# Designing an antibody Fv against a GCN5 N-acetyltransferase

The target is N-acetyltransferase GCN5 from Salinisphaera hydrothermalis: MPGDQTVSITRVPAAERALIHDLYPTYIEAMSAFVSVPTTADGALRFDPAWQEPHHHPYAIRCGQHLAGFALLRPAAADTGIHDMGQFFVRPEYRRAGVGERAARLCLAAHPGHWQIRVLLNNQPALSFWEHVIAAATGGTYTATQEFDEDLRMQFFRFAC

The starting Fv: VH: DVHLQESGPGLVKPSQSLSLTCYVTGYPISRIFVSTWIRQFPGNKLEWMGYILLSGSSNYNPSLKNRISITRDTSKNQFFLKLNSVTAEDTASYYCAAELDSYKNAIEYWGQGTTLTVSS VL: QIVLTQSPAIMSASPGEKVTLTCSASSTVKRNNLYWYQQKPGSSPKLWIYSASNRASGVPARFSGSGSGTSYSLTISSLEAEDGASYFCHQFRNKIKTFGGGTKLEIK

The two are predicted to dock like this:
Amino acid sequence: MPGDQTVSITRVPAAERALIHDLYPTYIEAMSAFVSVPTTADGALRFDPAWQEPHHHPYAIRCGQHLAGFALLRPAAADTGIHDMGQFFVRPEYRRAGVGERAARLCLAAHPGHWQIRVLLNNQPALSFWEHVIAAATGGTYTATQEFDEDLRMQFFRFAC
Amino acid sequence: DVHLQESGPGLVKPSQSLSLTCYVTGYPISRIFVSTWIRQFPGNKLEWMGYILLSGSSNYNPSLKNRISITRDTSKNQFFLKLNSVTAEDTASYYCAAELDSYKNAIEYWGQGTTLTVSS
Amino acid sequence: QIVLTQSPAIMSASPGEKVTLTCSASSTVKRNNLYWYQQKPGSSPKLWIYSASNRASGVPARFSGSGSGTSYSLTISSLEAEDGASYFCHQFRNKIKTFGGGTKLEIK
Repeated sequence: MPGDQTVSITRVPAAERALIHDLYPTYIEAMSAFVSVPTTADGALRFDPAWQEPHHHPYAIRCGQHLAGFALLRPAAADTGIHDMGQFFVRPEYRRAGVGERAARLCLAAHPGHWQIRVLLNNQPALSFWEHVIAAATGGTYTATQEFDEDLRMQFFRFAC
Repeated sequence: DVHLQESGPGLVKPSQSLSLTCYVTGYPISRIFVSTWIRQFPGNKLEWMGYILLSGSSNYNPSLKNRISITRDTSKNQFFLKLNSVTAEDTASYYCAAELDSYKNAIEYWGQGTTLTVSS
Repeated sequence: QIVLTQSPAIMSASPGEKVTLTCSASSTVKRNNLYWYQQKPGSSPKLWIYSASNRASGVPARFSGSGSGTSYSLTISSLEAEDGASYFCHQFRNKIKTFGGGTKLEIK
């Protein structure tokens, strides 16, 4: 069903969080090229703040009716009103035909205001992807700075849309 | 290849400020992710003093807070250490150093070091 | 702030011996941010091991790093005369960098 289906985002209620938890092994495999991550059986519980904390927005990304990935939006910091993309993942079989870009644009459109997106500096594909999405969404009006997020070397994109 | 070289006064009196310059050649400091100062005391102990990032943000060893400042001048390809209110305990060899890329995440490139003595 | 403890401060060994240097942390350190440096008299420290177990460029195969959590080791499988130096462990966590006190390895 590649490429010709409508891309959508839908909020995942707490009762259905297994939908996202079941994608954790695939997400970790993708991330392990860039950062050391826990591979324990309980690793998916790291996503549970998305259903426990205020102003978190857990979305399923679908291509047609098929689960294509997830976006676990969160606040950048308490009481700032700044949105953070959190974890954004598109399954390998759906990385063509602009599924990721369409899903990202839907997230930005659903949450207007000030944004922060953090990308590992060694993750060149993600850097290129987010720069493209953000440039298109803002008409090129954004900042990109390189900072530590704890011990991680990150590019911080900051913008409004 | 990046080369770093420290320069400073050699001798400073107690209660004064020390100022050191790191001269960087062969690589633009606008591409150095972490620019760092480290000192080595008599007796061989190493102490990380602080760093300045590409963004211009600095972070310091908590033991040196309120006494230390690290700044840079990208047009001169230099970065700087200022340490206020020095005592004899600040006598050490001072190194500037750099972390260039993200895969090692290490303090890989070091200057030769310069000795600073705090004495009356 | 994480304290790194290296014991003993001075160690002597003969060429051909297997030598293990230890680094103990006051709390958990990430393997990816655990390093070893070699320093000879009159010279700057040199990166020797990064990410706990990866040799830096030009480091002989007889050197290996290991460990996790709070306990790390640098092992020289068969000591050579040129290995006499001070060895420091180093870590980075929560934007703070610390060094161990070092072990001076003397060749008999």

Fv residues are marked HC (heavy chain) or LC (light chain), and unmarked residues are the target's. Numbering is sequential along each chain, not Kabat or IMGT.

The site centers on the target strand from T145 to F148, the loop carrying D151, and R153 on the next strand. Fv side chains surround F148, while polar ones meet E147, D151 and R153.

All structures and binding outcomes here are computer predictions, not measurements. Each candidate is compared with the parent, the best design so far.

## 1. HC F33E + HC S55K

HC F33, in CDR-H1, rests against L121, Q146, F148 and R153. HC S55, in CDR-H2, touches T145 and hydrogen bonds to E147. Relative to the parent, the pair makes a far poorer predicted binder, with no reliable pose. The new charges look complementary to R153 and E147, but may not repay the loss of a well-packed ring.

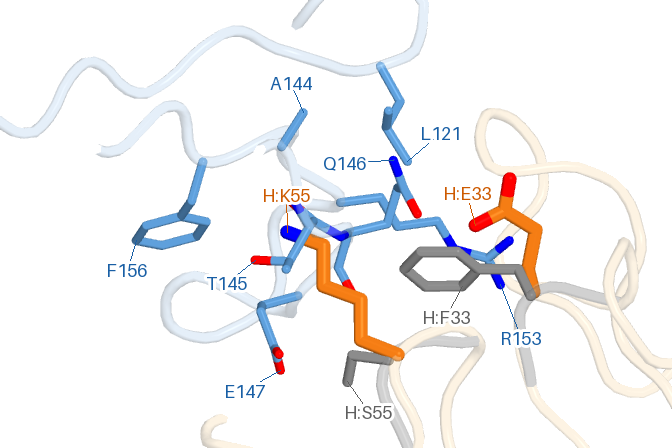
HC F33E + HC S55K overlaid on the parent's pose near L121, Q146, E147 and R153, with old side chains gray, new ones orange and target residues blue. Dashes in these pictures mark polar contacts in a single prediction; only those that persist from model to model count as bonds in the text.

## 2. HC S102N + LC F92I

HC S102, in CDR-H3, grazes N122 and R153, while LC F92, in CDR-L3, lies against F148 and D151. When both mutations are modeled, the complex is strongly destabilized and its geometry is uncertain. Isoleucine branches close to the backbone and may fit poorly beside F148, though either change could be responsible.

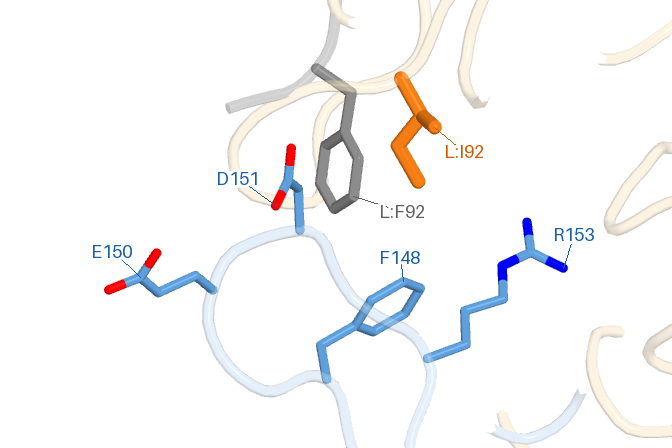
LC F92I with F148, E150, D151 and R153.

## 3. HC N105D

HC N105, in CDR-H3, hydrogen bonds to R153 and leans against it. With aspartate here, the Fv likely ranks below the parent, and no dependable pose emerges. An acid beside arginine sounds attractive, but HC E99 already pairs with R153. Another negative charge may simply be costly to bury.

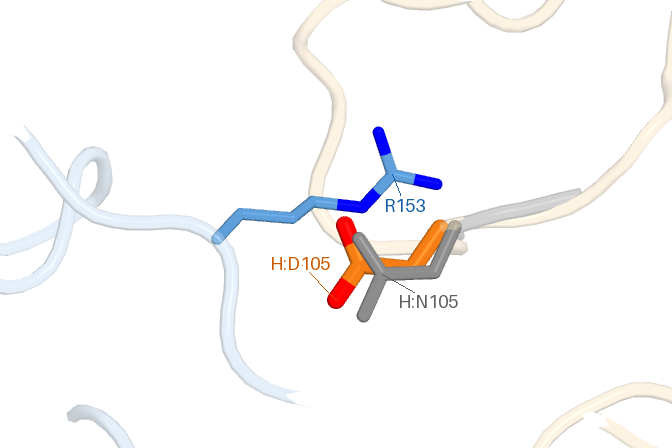
HC N105D beside R153.

## 4. HC D101M + HC N105E

Both CDR-H3 residues hydrogen bond to R153, HC D101 through a backbone interaction. The predicted effect on binding is severely detrimental, and the new contacts cannot be trusted. Changing two partners of R153 at once may disrupt the loop's fit around it.

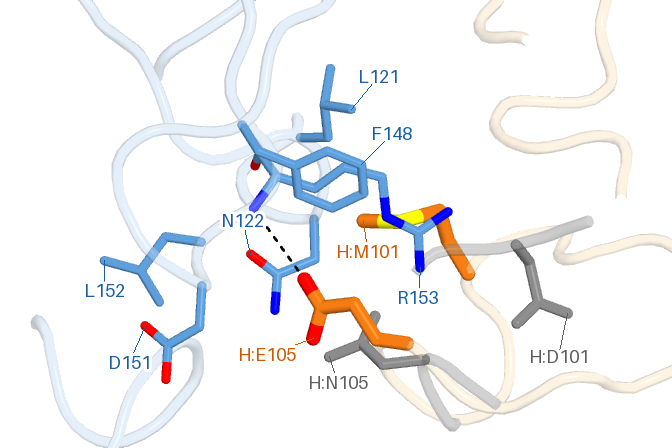
HC D101M + HC N105E near L121, F148, D151 and R153.

## 5. LC N32L

LC N32, in CDR-L1, only brushes S36. Leucine makes the Fv a poorer predicted binder than the parent, without a settled pose. So light a contact does not explain the loss, though asparagine might help shape the loop.

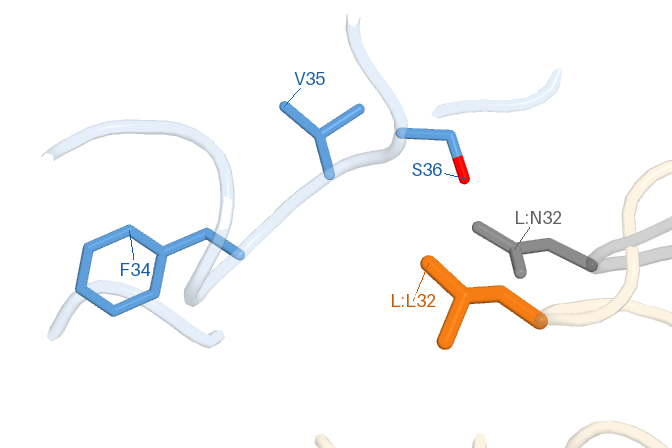
LC N32L near F34, V35 and S36.

## 6. HC F33S + HC L53Q

HC F33 spans the patch from L121 to R153, and HC L53, in CDR-H2, sits against E147 and F148. The modeled complex is heavily destabilized, leaving the Fv's placement unclear. Both mutations take nonpolar surface away from F148, a plausible shared cause.

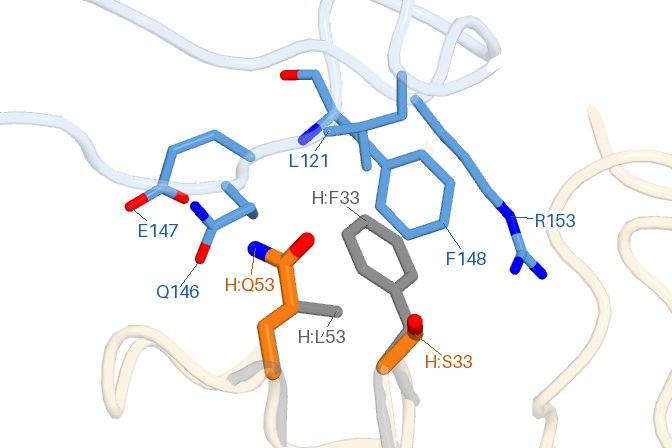
HC F33S + HC L53Q overlaid on the parent's pose near L121, E147, F148 and R153.

## 7. HC F33W + HC N105E

The original residues both lie against R153, and HC F33 also reaches L121, Q146 and F148. This candidate likely ranks far below the parent as a binder and has no convincing pose. Tryptophan may be too bulky, but HC N105E also appears in candidate 4, so the ring cannot be blamed alone.

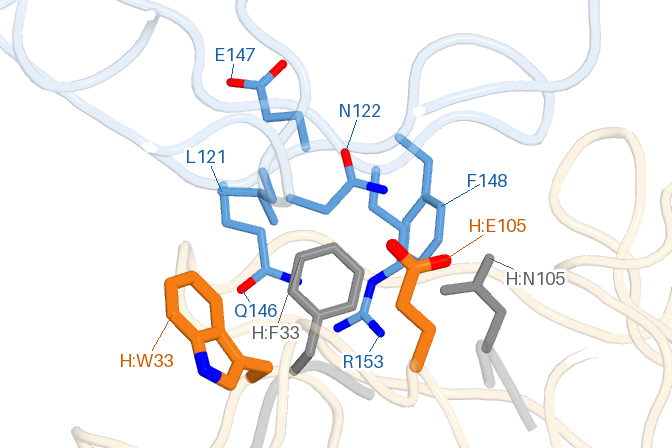
HC F33W + HC N105E near L121, Q146, F148 and R153.

## 8. HC V34L + LC F92I

HC V34, in CDR-H1, and LC F92 both contact F148, and the latter also touches D151. The computed effect on binding is detrimental, with the pose unresolved. The loss is smaller than in candidate 2, which shares LC F92I. Reshaping two neighbors of F148 may spoil the fit around its ring.

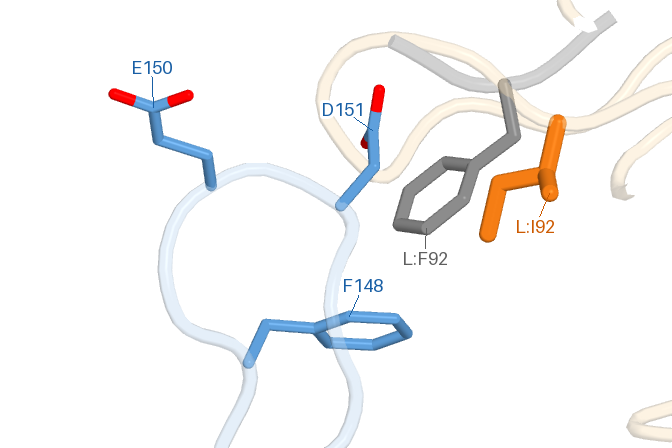
LC F92I with F148, E150 and D151.

## 9. HC F33Y + HC N105T

HC F33 nestles among L121, Q146, F148 and R153, while HC N105 offers its amide to R153. The mutations make a much poorer predicted binder than the parent, with no trustworthy pose. The tyrosine hydroxyl may lack room, or threonine may be too short to reach the arginine.

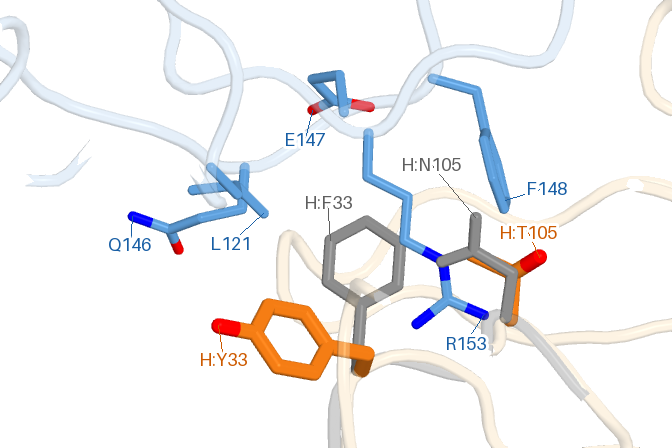
HC F33Y + HC N105T overlaid on the parent's pose near L121, Q146, F148 and R153.

## 10. HC N59D + LC N94G

HC N59, in CDR-H2, has no consistent target contact, and LC N94, in CDR-L3, just skims E150. In the model, the complex is destabilized and the binding mode becomes uncertain. The contacts offer little explanation. Glycine could loosen the loop, or the added acid could be unwelcome near this acidic site.

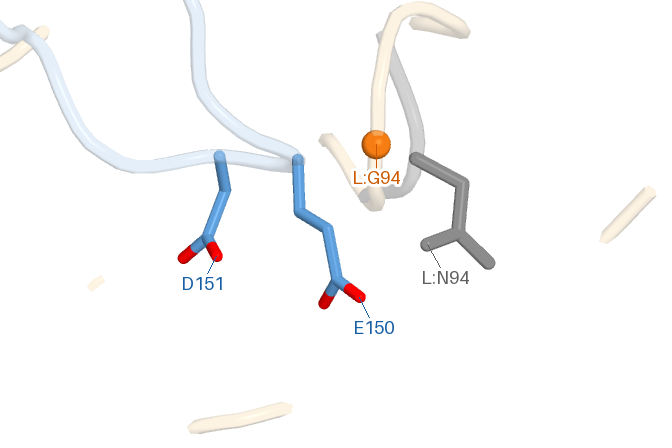
LC N94G overlaid on the parent's pose near E150 and D151.

## 11. HC F33T + HC S57A

HC F33 covers F148 and the neighboring L121, Q146 and R153, while HC S57, in CDR-H2, hydrogen bonds to E147. The Fv likely ranks well below the parent and cannot be placed reliably. Threonine offers much less packing surface and alanine has no hydroxyl, so both could contribute.

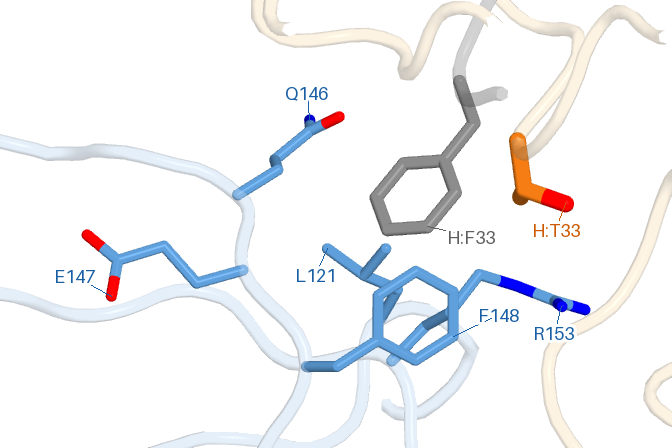
HC F33T with L121, Q146, E147, F148 and R153.

## 12. LC F92T

LC F92 contacts F148 and D151, and this time it changes alone. The predicted effect on binding is strongly detrimental, and no firm pose is found. That isolates the position as sensitive. A short, polar, beta-branched side chain probably covers F148 poorly.

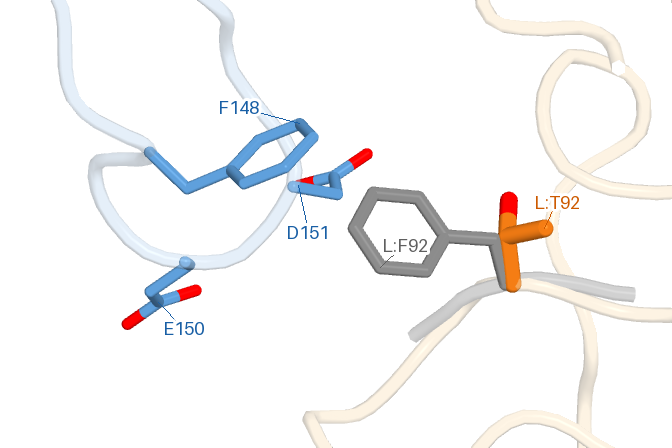
LC F92T overlaid on the parent's pose near F148, E150 and D151.

## 13. HC N105R + LC K30R

HC N105 hydrogen bonds to R153, and LC K30, in CDR-L1, forms a salt bridge with D151. Together the mutations make a far poorer predicted binder, with no credible pose. HC N105R would bring a bulky positive group up to R153, making it the likelier culprit.

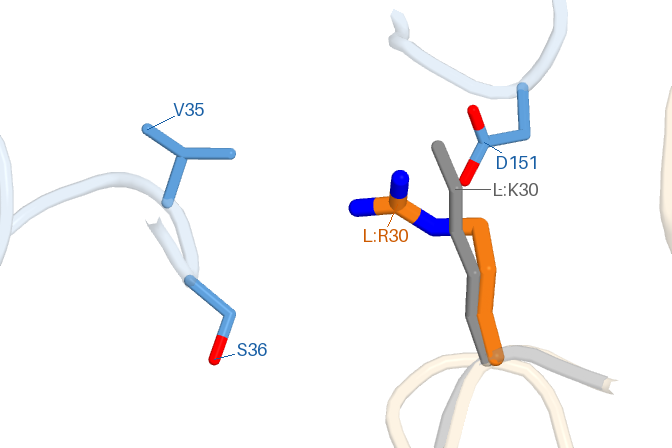
LC K30R overlaid on the parent's pose near V35, S36 and D151.

## 14. LC K30R

Here only LC K30, which lies against D151 and pairs with its charge, is changed. The modeled complex is stabilized, and this candidate becomes the parent.

LC R30 contacts and forms salt bridges with both E150 and D151, probably because its broad guanidinium group can span adjacent acids. CDR-H3 adjusts too: HC D101 gains a salt bridge and HC K104 a backbone hydrogen bond to R153, while HC N105 shifts its packing from R153 to F148. The result points to HC N105R as the problem in candidate 13.

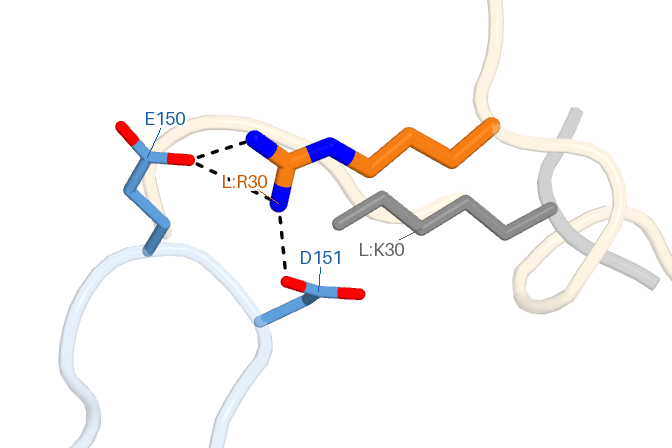
LC K30R with E150 and D151.

## 15. HC L54Q + LC R31Y

HC L54, in CDR-H2, only glances off Q146 in the current parent, and LC R31, in CDR-L1, has no lasting target contact. With these mutations, the Fv likely ranks above the parent as a binder, so both are carried forward.

HC Q54 rests on Q146 and hydrogen bonds to its backbone, while LC Y31 settles against V35, D151 and L152. The pose shifts, bringing HC S55 against T145 and E147 and HC Y103 against N122. The new CDR-H3 contacts from candidate 14 disappear. Both mutations put underused positions to work, so either or both may drive the gain.

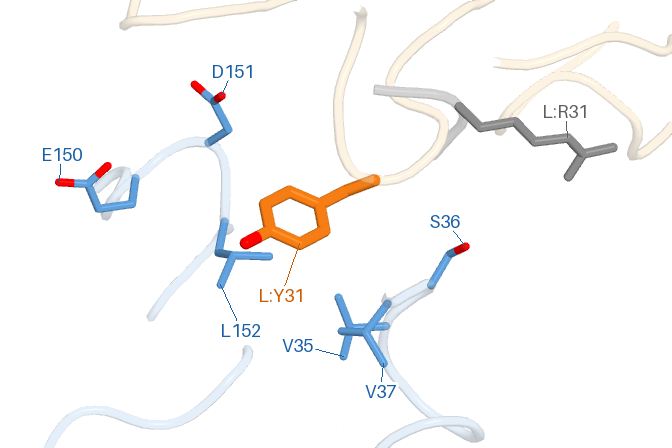
LC R31Y near V35, D151 and L152, with the old Fv overlaid on the new pose.

## 16. HC D101L + LC Y31N

HC D101 now sits at the fringe of L121 and Q146, while LC Y31 lies on V35, D151 and L152. The computed effect on binding is strongly detrimental, so the parent stays.

HC L101 packs against L121 and R153, but LC N31 holds no steady contact. Backbone hydrogen bonds appear from HC L100 and HC K104 to R153, and HC N105 bonds to the D151 backbone. Meanwhile, HC S55 and HC S57 lose their bonds to E147, and HC Y103 leaves N122. Losing the tyrosine's packing and the hold on E147 probably outweighs the gains, though neither mutation is tested alone.

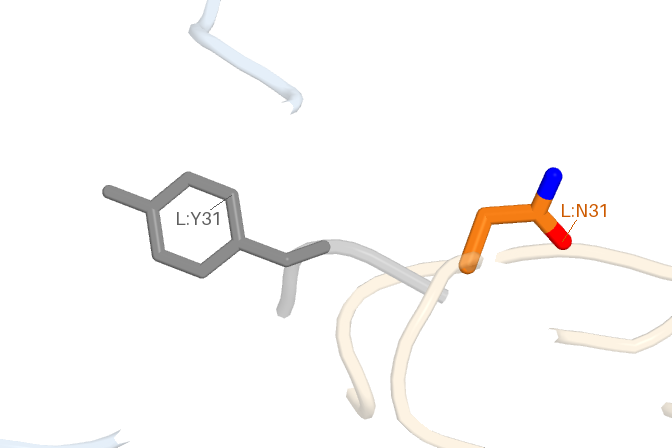
LC Y31N, with the old Fv overlaid on the new pose and no target residue close enough to draw.

## 17. LC F92L + LC K97F

LC F92 touches F148 and D151, while LC K97, also in CDR-L3, holds a positive charge close to R153. Relative to the parent, the pair makes a better predicted binder and is kept.

LC L92 retains the F148 contact but leaves D151, and LC F97 now packs on F148 too. LC K95 also meets F148 and LC R30 regains its salt bridge with E150, while HC S55 slips off T145. Trading likely charge repulsion for aromatic packing could explain the gain. Leucine, which branches farther out than isoleucine or threonine, may fit better at LC 92, or the new ring may compensate for it.

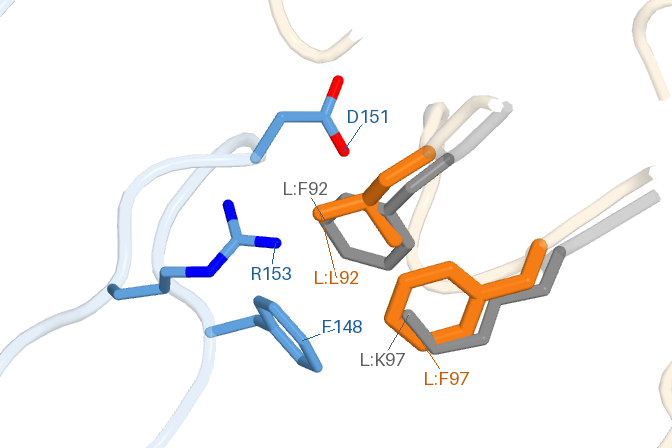
LC F92L + LC K97F with F148, D151 and R153.

## What the predictions favor

Candidate 17 is the best design overall, carrying HC L54Q + LC K30R + LC R31Y + LC F92L + LC K97F: VH: DVHLQESGPGLVKPSQSLSLTCYVTGYPISRIFVSTWIRQFPGNKLEWMGYILQSGSSNYNPSLKNRISITRDTSKNQFFLKLNSVTAEDTASYYCAAELDSYKNAIEYWGQGTTLTVSS VL: QIVLTQSPAIMSASPGEKVTLTCSASSTVRYNNLYWYQQKPGSSPKLWIYSASNRASGVPARFSGSGSGTSYSLTISSLEAEDGASYFCHQLRNKIFTFGGGTKLEIK

Its predicted binding is far better than the starting Fv's, and its interface is modeled with confidence.

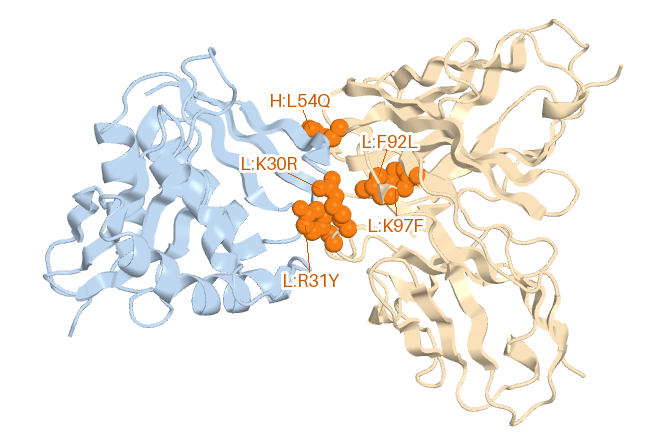
The whole final complex, with the target pale blue, the Fv pale orange and side chains that differ from the start as orange spheres.

The predictions favor a largely hydrophobic enclosure for F148, built from HC F33, HC V34, HC Y51, HC L53, LC L92 and LC F97. Every candidate replacing HC F33 fares much worse, although each carries a second mutation. At LC 92, phenylalanine or leucine is preferred over beta-branched residues.

Around that core, the models favor hydroxyls at HC 55 and HC 57 for E147, an amide at HC 54 for the Q146 backbone, and an aromatic at LC 31 for V35 and L152. The acidic E150 and D151 suit arginine at LC 30, the only gain traced to a single mutation, and LC R93 also pairs with D151. R153 is held by the acid HC E99 and the neutral polar HC N105, LC N33 and LC Y35.

The predictions argue against charging HC 105 in either direction, placing positive groups beside R153, or stripping nonpolar surface from around F148. Lightly touching residues also need care, since even LC N32L lowers predicted binding.